A minibinder against a NifU-like protein

The target was a NifU-like protein from Gammaproteobacteria, possibly a single domain of it, with this sequence: MYNDIIIDNFSDPAHVGDINEPNYEYEIGNPVCGDRIRVQINITNGLIDSARFRAWGCATSVATANIFCASLEGLAPEQLAGRTSSEIEGMLGELEPSQHHCVEILQQLHHRLLSLVGKDCREVMP

The site comprised a helix near the target's N-terminus, bearing I7, D8, F10 and S11, the flanking Y2 and D12, and a stretch from A55 to A59. All structures and binding effects described here were computed, and none was measured.

The starting binder, 84 residues long, met this site mainly through its second, third and fourth strands. Its sequence was: GPDERTERVRDAAGREVLVRVKRLSSVGMEGDPPGLALIVRREDGSKDMAEMPDVGIDSLTEADLRRIADDPEAFARAIEARLQ

Each design was made from the working design, the best so far, and compared with it. All replacements were in the binder.

The first design combined L24V and D48Y. L24, on strand 2, had rested against target F10 and A59, while D48, on strand 4, grazed target I7. The predicted effect was positive, and both replacements were carried forward. V24 met target F10 and C58, and Y48 remained marginal. The shorter valine may have fitted better beside the aromatic ring, although neither replacement was tested alone.

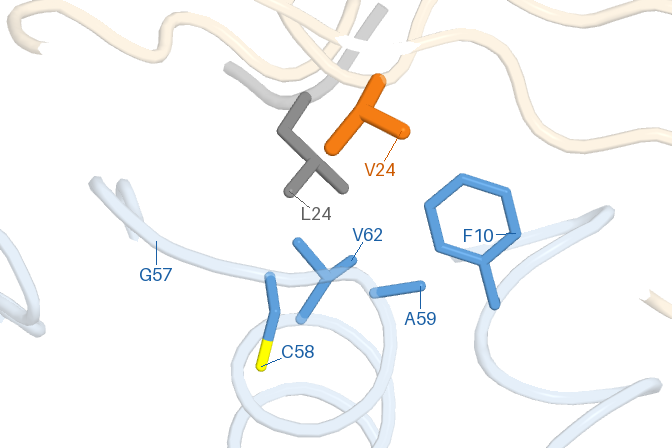
L24V beside target F10, C58 and A59, with the old side chain gray, the new one orange and target residues blue. Dashes in these pictures mark polar contacts in a single prediction; the discussion ignores those that don't recur across predictions.

The second design introduced R20P and I39V. R20, on strand 2, had hydrogen-bonded to the backbone of target S11 and formed a salt bridge with target D12; I39, on strand 3, had covered target F10 and S11. This design ranked lower. P20 made no lasting contact, and V39 only brushed target I7 and S11. New hydrogen bonds from binder D32 and R41 apparently did not compensate.

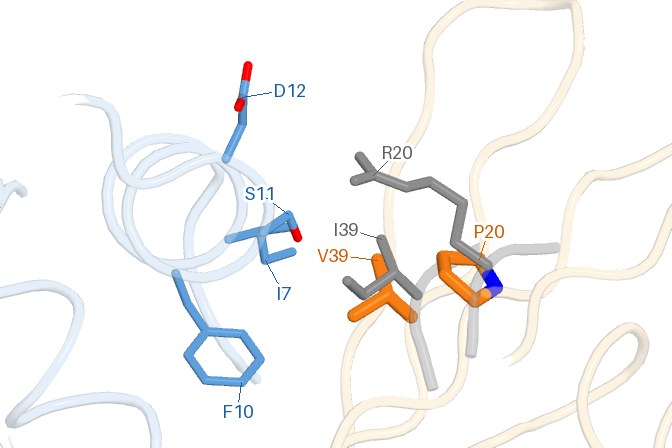
I39V and R20P near target I7, F10, S11 and D12.

Next came V27W and E51Y. V27, in a loop, had touched target V16, while E51, on strand 4, had hydrogen-bonded to target Y2 and the backbone of target A59. The design was far inferior by the score. Both new rings found contacts, including target F10, but the binder shifted. The glutamate's hydrogen bonds disappeared, as did those from binder R20 and K22 to the target backbone, suggesting that added bulk was a poor exchange for these polar contacts.

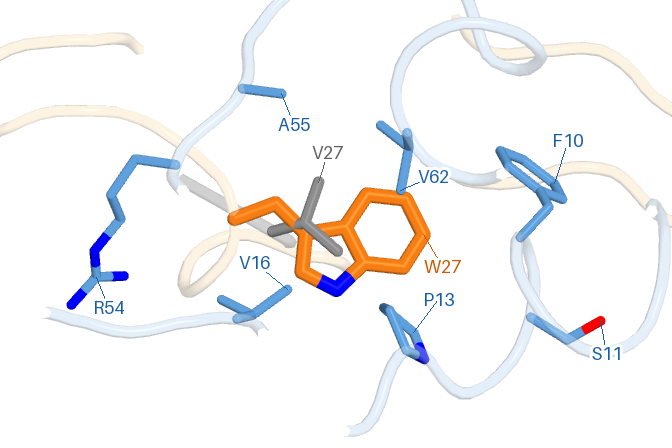
V27W among target F10, P13, V16, A55 and V62.

The fourth design carried R20K, D32N and K47G. R20 had engaged target S11 and D12, and loop residue D32 had no stable partner. K47, on strand 4, had lain along target D4 and I7 and formed a salt bridge with target D8. The predicted effect was strongly negative, and the binder could not be placed reliably. Glycine offers neither packing nor charge and tends to destabilize strands, making K47G a plausible but unisolated cause.

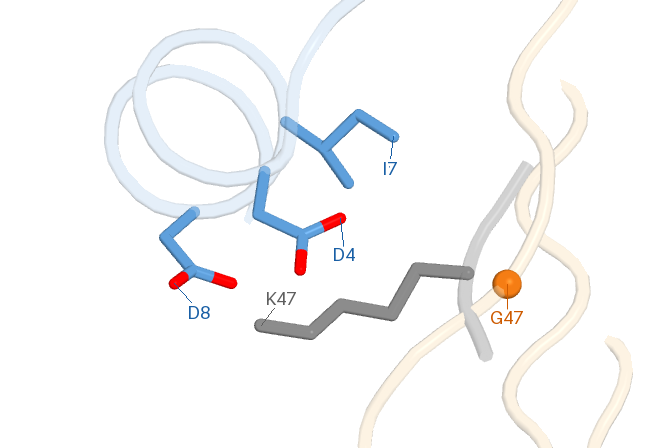
K47G laid onto the earlier pose, beside target D4, I7 and D8.

K22R and E51A followed. K22, on strand 2, had leaned on target F10 and hydrogen-bonded to the backbones of target F10 and S11, while E51 held target Y2 and A59. The pair greatly underperformed in silico. R22 retained only target S11, A51 made no steady contact, and binder V24 left target F10. Weakening the hold on both that ring and target Y2 probably contributed.

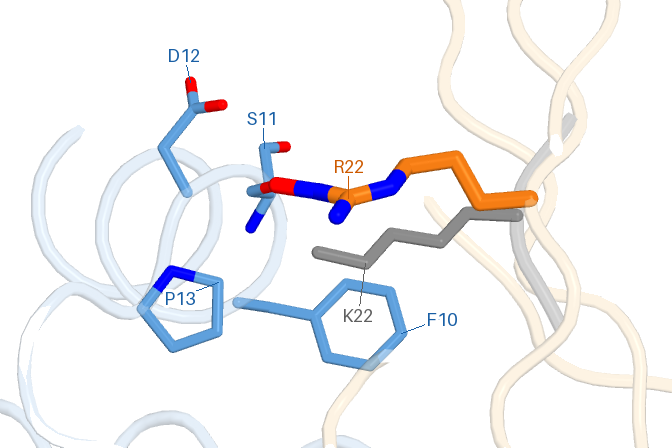
K22R alongside target F10, S11, D12 and P13.

The sixth design brought together I39T, K47E and E73L. I39 had covered target F10 and S11, K47 had paired with target D8, and E73, in helix 2, had skimmed target M1. It ranked far lower, with no dependable binding arrangement. Glutamate would probably be repelled by target D4 and D8, and threonine would put a hydroxyl beside the nonpolar ring of target F10.

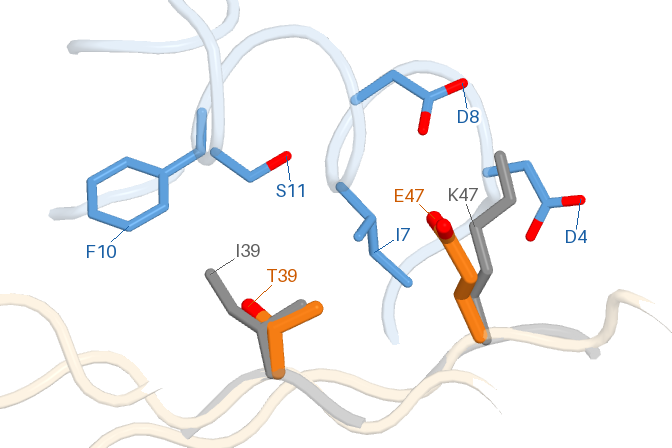
K47E and I39T laid onto the earlier pose, near target D4, D8, F10 and S11.

In the seventh design, M29H altered a loop residue that had rested on target A55 and W56, and K47I altered the lysine facing target D4, I7 and D8. Together they were expected to reduce affinity sharply. The binder's position became uncertain. Isoleucine suits a strand but cannot form a salt bridge, which may have mattered, as may the loss of methionine packing.

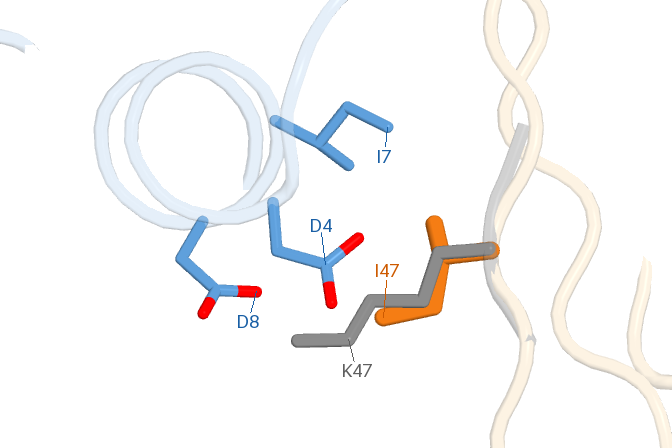
K47I laid onto the earlier pose, facing target D4, I7 and D8.

The eighth design contained K22H, G31F and E51I. K22 had bonded to target F10 and S11, loop residue G31 had grazed target W56, and E51 had bonded to target Y2 and A59. It was inferior by the score. In a shifted pose, F31 met target G57 and C58, and I51 met target F10 and A59, but H22 scarcely reached the helix. New nonpolar contacts again seemed not to repay lost hydrogen bonds.

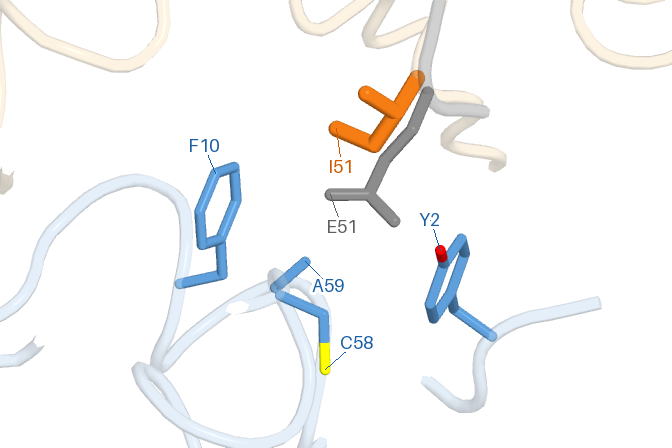
E51I near target Y2, F10, C58 and A59.

The ninth design paired D32Y, at a position without a stable partner, with K47A, where lysine had spanned target D4, I7 and D8. It underperformed markedly in silico. Y32 reached target W56 and binder R41 paired with target D4, but A47 made only glancing contacts. Binder R20, K22 and E51 all lost hydrogen bonding, suggesting a disturbance across the interface.

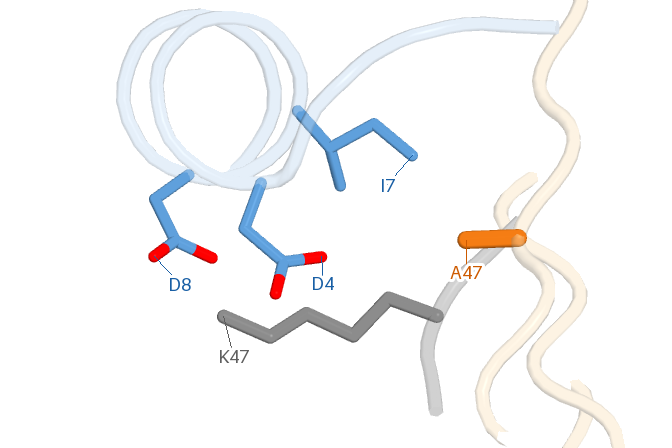
K47A opposite target D4, I7 and D8.

E30K and M49A made up the tenth design. Loop residue E30 had brushed target W56, and M49, on strand 4, had nestled against target Y2, I7 and F10. The predicted effect was large and negative. K30 had no steady partner. A49 kept the same neighbours, yet binder K22 and V24 lost their hold on target F10. The longer methionine may have helped seat the sheet around that ring.

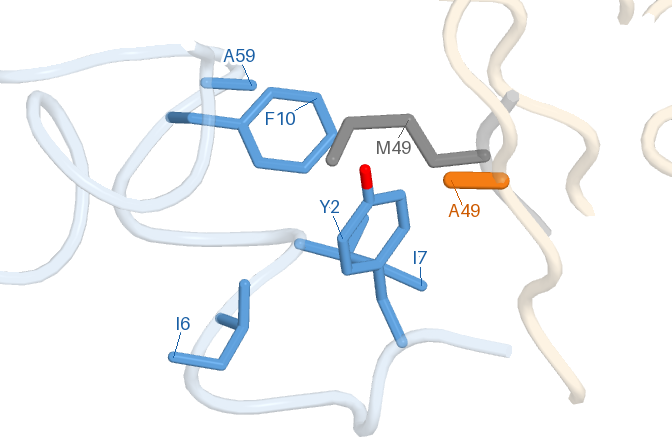
M49A among target Y2, I6, I7, F10 and A59.

The eleventh design combined R20K, V27M and I39L. R20 had engaged target S11 and D12, V27 target V16, and I39 target F10 and S11. The ranking was essentially unchanged, and the working design was retained. K20 and L39 kept their predecessors' partners, consistent with their similar chemistry. M27 added target A55 and V62, while binder K47 slipped off target D4. Tolerance of R20K here made it a less likely cause of the fourth design's result.

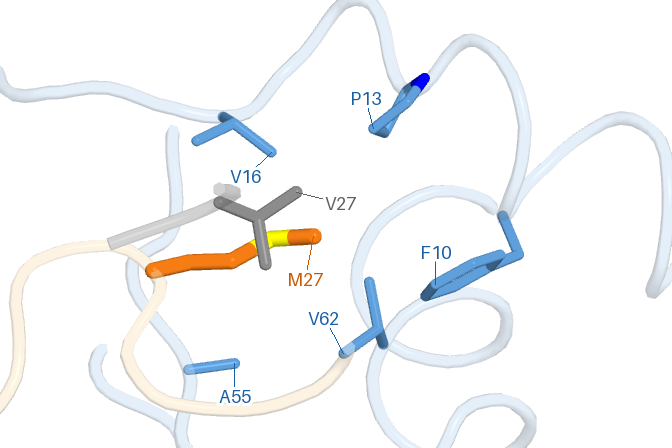
V27M near target V16, A55 and V62.

The twelfth design introduced E30D, where glutamate had grazed target W56, and K47M, where lysine had met target D4, I7 and D8. It was far inferior by the score and yielded no trustworthy pose. Methionine approximates lysine's length without its charge, so the result suggested that this acidic patch needed more than a flexible chain.

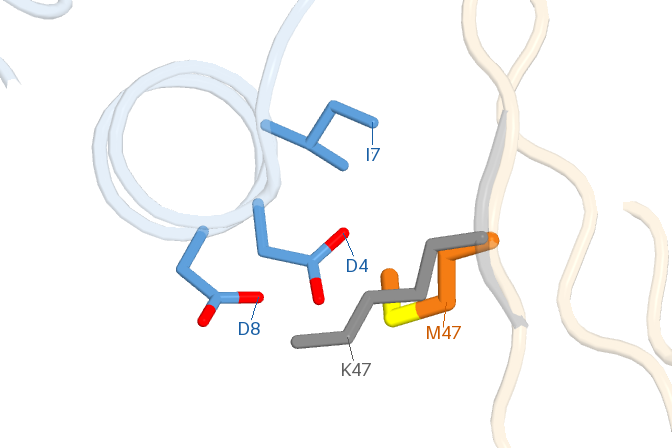
K47M laid onto the earlier pose, beside target D4, I7 and D8.

V24Q, E30W and E51Y were then made together. V24 had contacted target F10 and C58, E30 had skimmed target W56, and E51 had bonded to target Y2 and A59. A large reduction in affinity was expected. Q24 hydrogen-bonded to the backbone of target F10, while binder K22 lost that bond. W30 settled against target A55 and W56, but Y51 hardly touched the target. The lost lysine and glutamate contacts probably outweighed the gains.

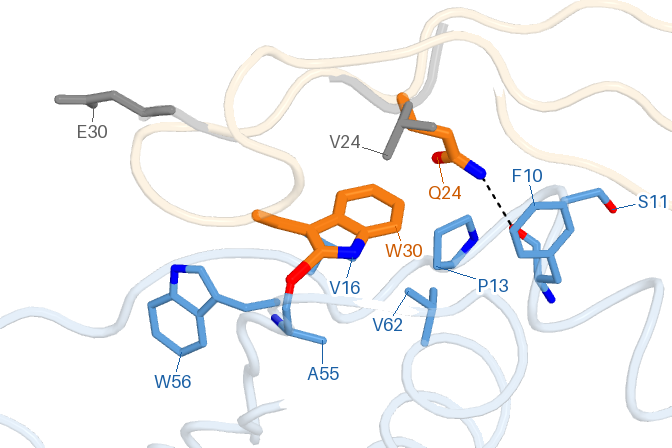
V24Q and E30W near target F10, A55 and W56, with the old binder laid onto the new pose.

The fourteenth design carried R20Q and M29A. R20 had bonded to target S11 and D12, and M29 had lain against target A55 and W56. It outperformed the working design in silico and took its place. Q20 kept the backbone bond to target S11 without the salt bridge, and A29 made no lasting contact. The pose shifted: binder R41 gained a hydrogen bond to target S11, and binder E51 left target A59. Releasing the loop may have let the sheet settle more favorably, but the two replacements were not separated.

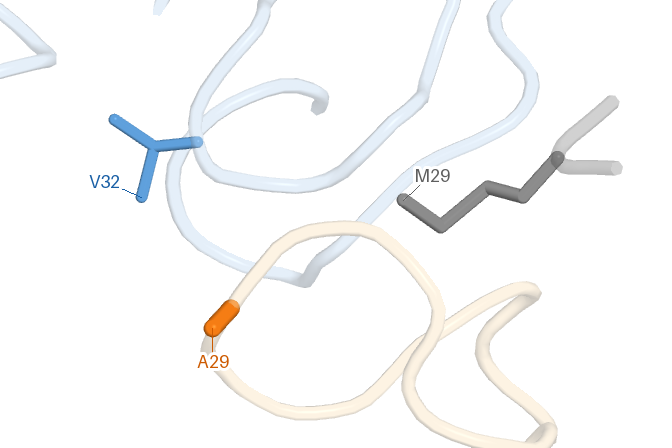
M29A and target V32, with the old binder laid onto the new pose.

The fifteenth design added V27K, E30D and D70E. In the new pose, neither V27 nor D70, in helix 1, had a steady target partner, and E30 only brushed target V32 and C33. It ranked higher, and all three replacements were kept. K27 and E70 likewise lacked stable contacts, and D30 grazed target C33, so the contacts did not explain the gain.

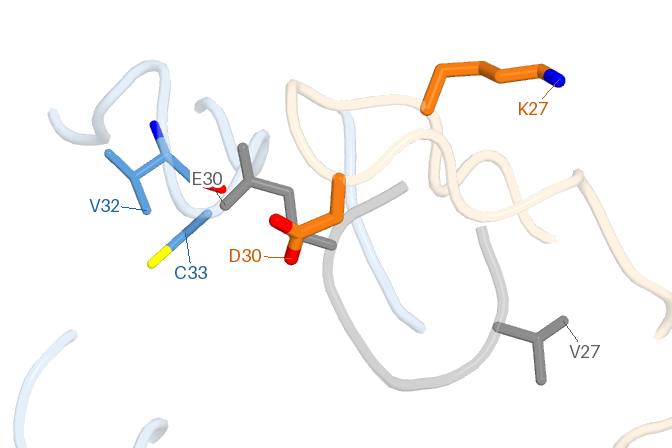
E30D and V27K with target V32 and C33, the old binder laid onto the new pose.

The sixteenth design combined K27H and K47S. K27 had no regular partner, whereas K47 still lay along target D4 and I7 and paired with target D8. The predicted effect was strongly negative. The binder moved, with H27 reaching target V16, A55 and V62, and S47 bonding backbone to backbone with target Y2. Binder Q20 and K22 lost bonds to the helix backbone, suggesting that the salt bridge had helped align the sheet.

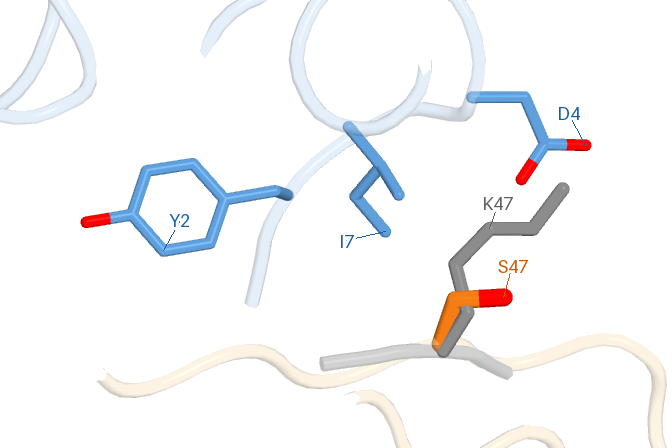
K47S near target Y2, D4 and I7, with the old binder laid onto the new pose.

The seventeenth design paired I39V with E51R. I39 had covered target F10 and S11, and E51 had hydrogen-bonded to target Y2. It ranked far lower. V39 no longer reached target F10, and R51 rested against target Y2 without the hydrogen bond, although binder D32 gained one there. Reduced packing, the reversed charge or both could have been responsible.

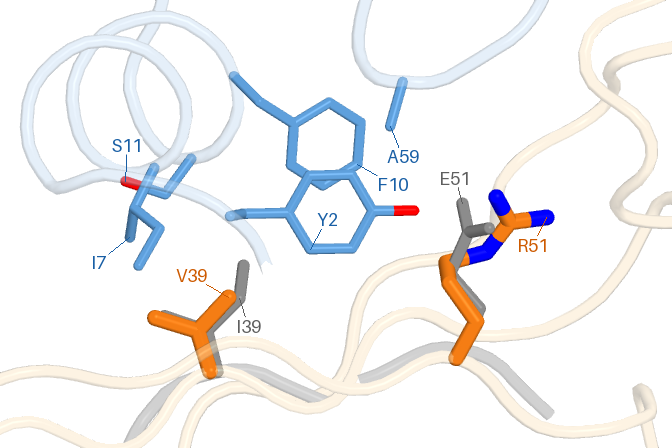
I39V and E51R near target Y2, F10 and S11.

The fifteenth design was therefore the best overall. Carrying R20Q, L24V, V27K, M29A, E30D, D48Y and D70E, it was far superior to the start by the score, and its interface was predicted with confidence. Its sequence was: GPDERTERVRDAAGREVLVQVKRVSSKGADGDPPGLALIVRREDGSKYMAEMPDVGIDSLTEADLRRIAEDPEAFARAIEARLQ

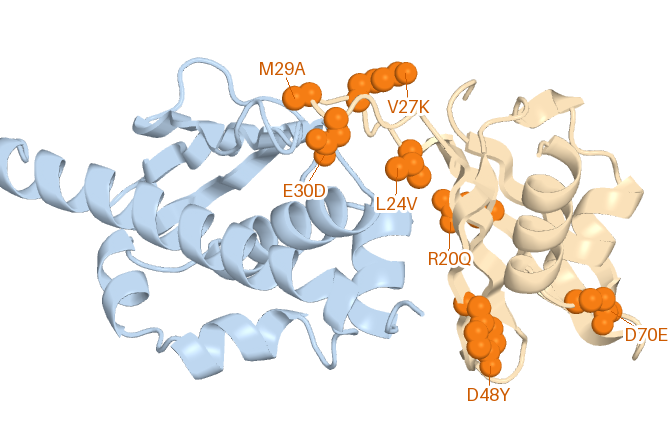
The final complex, with the target pale blue, the binder pale orange and side chains differing from the start as orange spheres.

The predictions favored a sheet that surrounded target F10 with nonpolar side chains, supplied by binder V24, A37, I39 and M49. Leucine appeared acceptable at binder position 39, whereas designs with valine or threonine there, alanine at 49 or glutamine at 24 ranked lower. Around this patch, the favored polar contacts were binder Q20 and K22 on the target helix backbone, binder R41 and K47 on target D8, and binder E51 on target Y2. Binder S25 added a backbone bond to target G57.

Because replacements always came in groups, these preferences remained inferences. The most consistent were to keep lysine at binder positions 22 and 47 and glutamate at 51, since every design that replaced one of them ranked lower. The salt bridge to target D12 and the loop packing against target W56 appeared dispensable, and the predictions disfavored trading the sheet's other polar contacts for bulky aromatic contacts in the loop.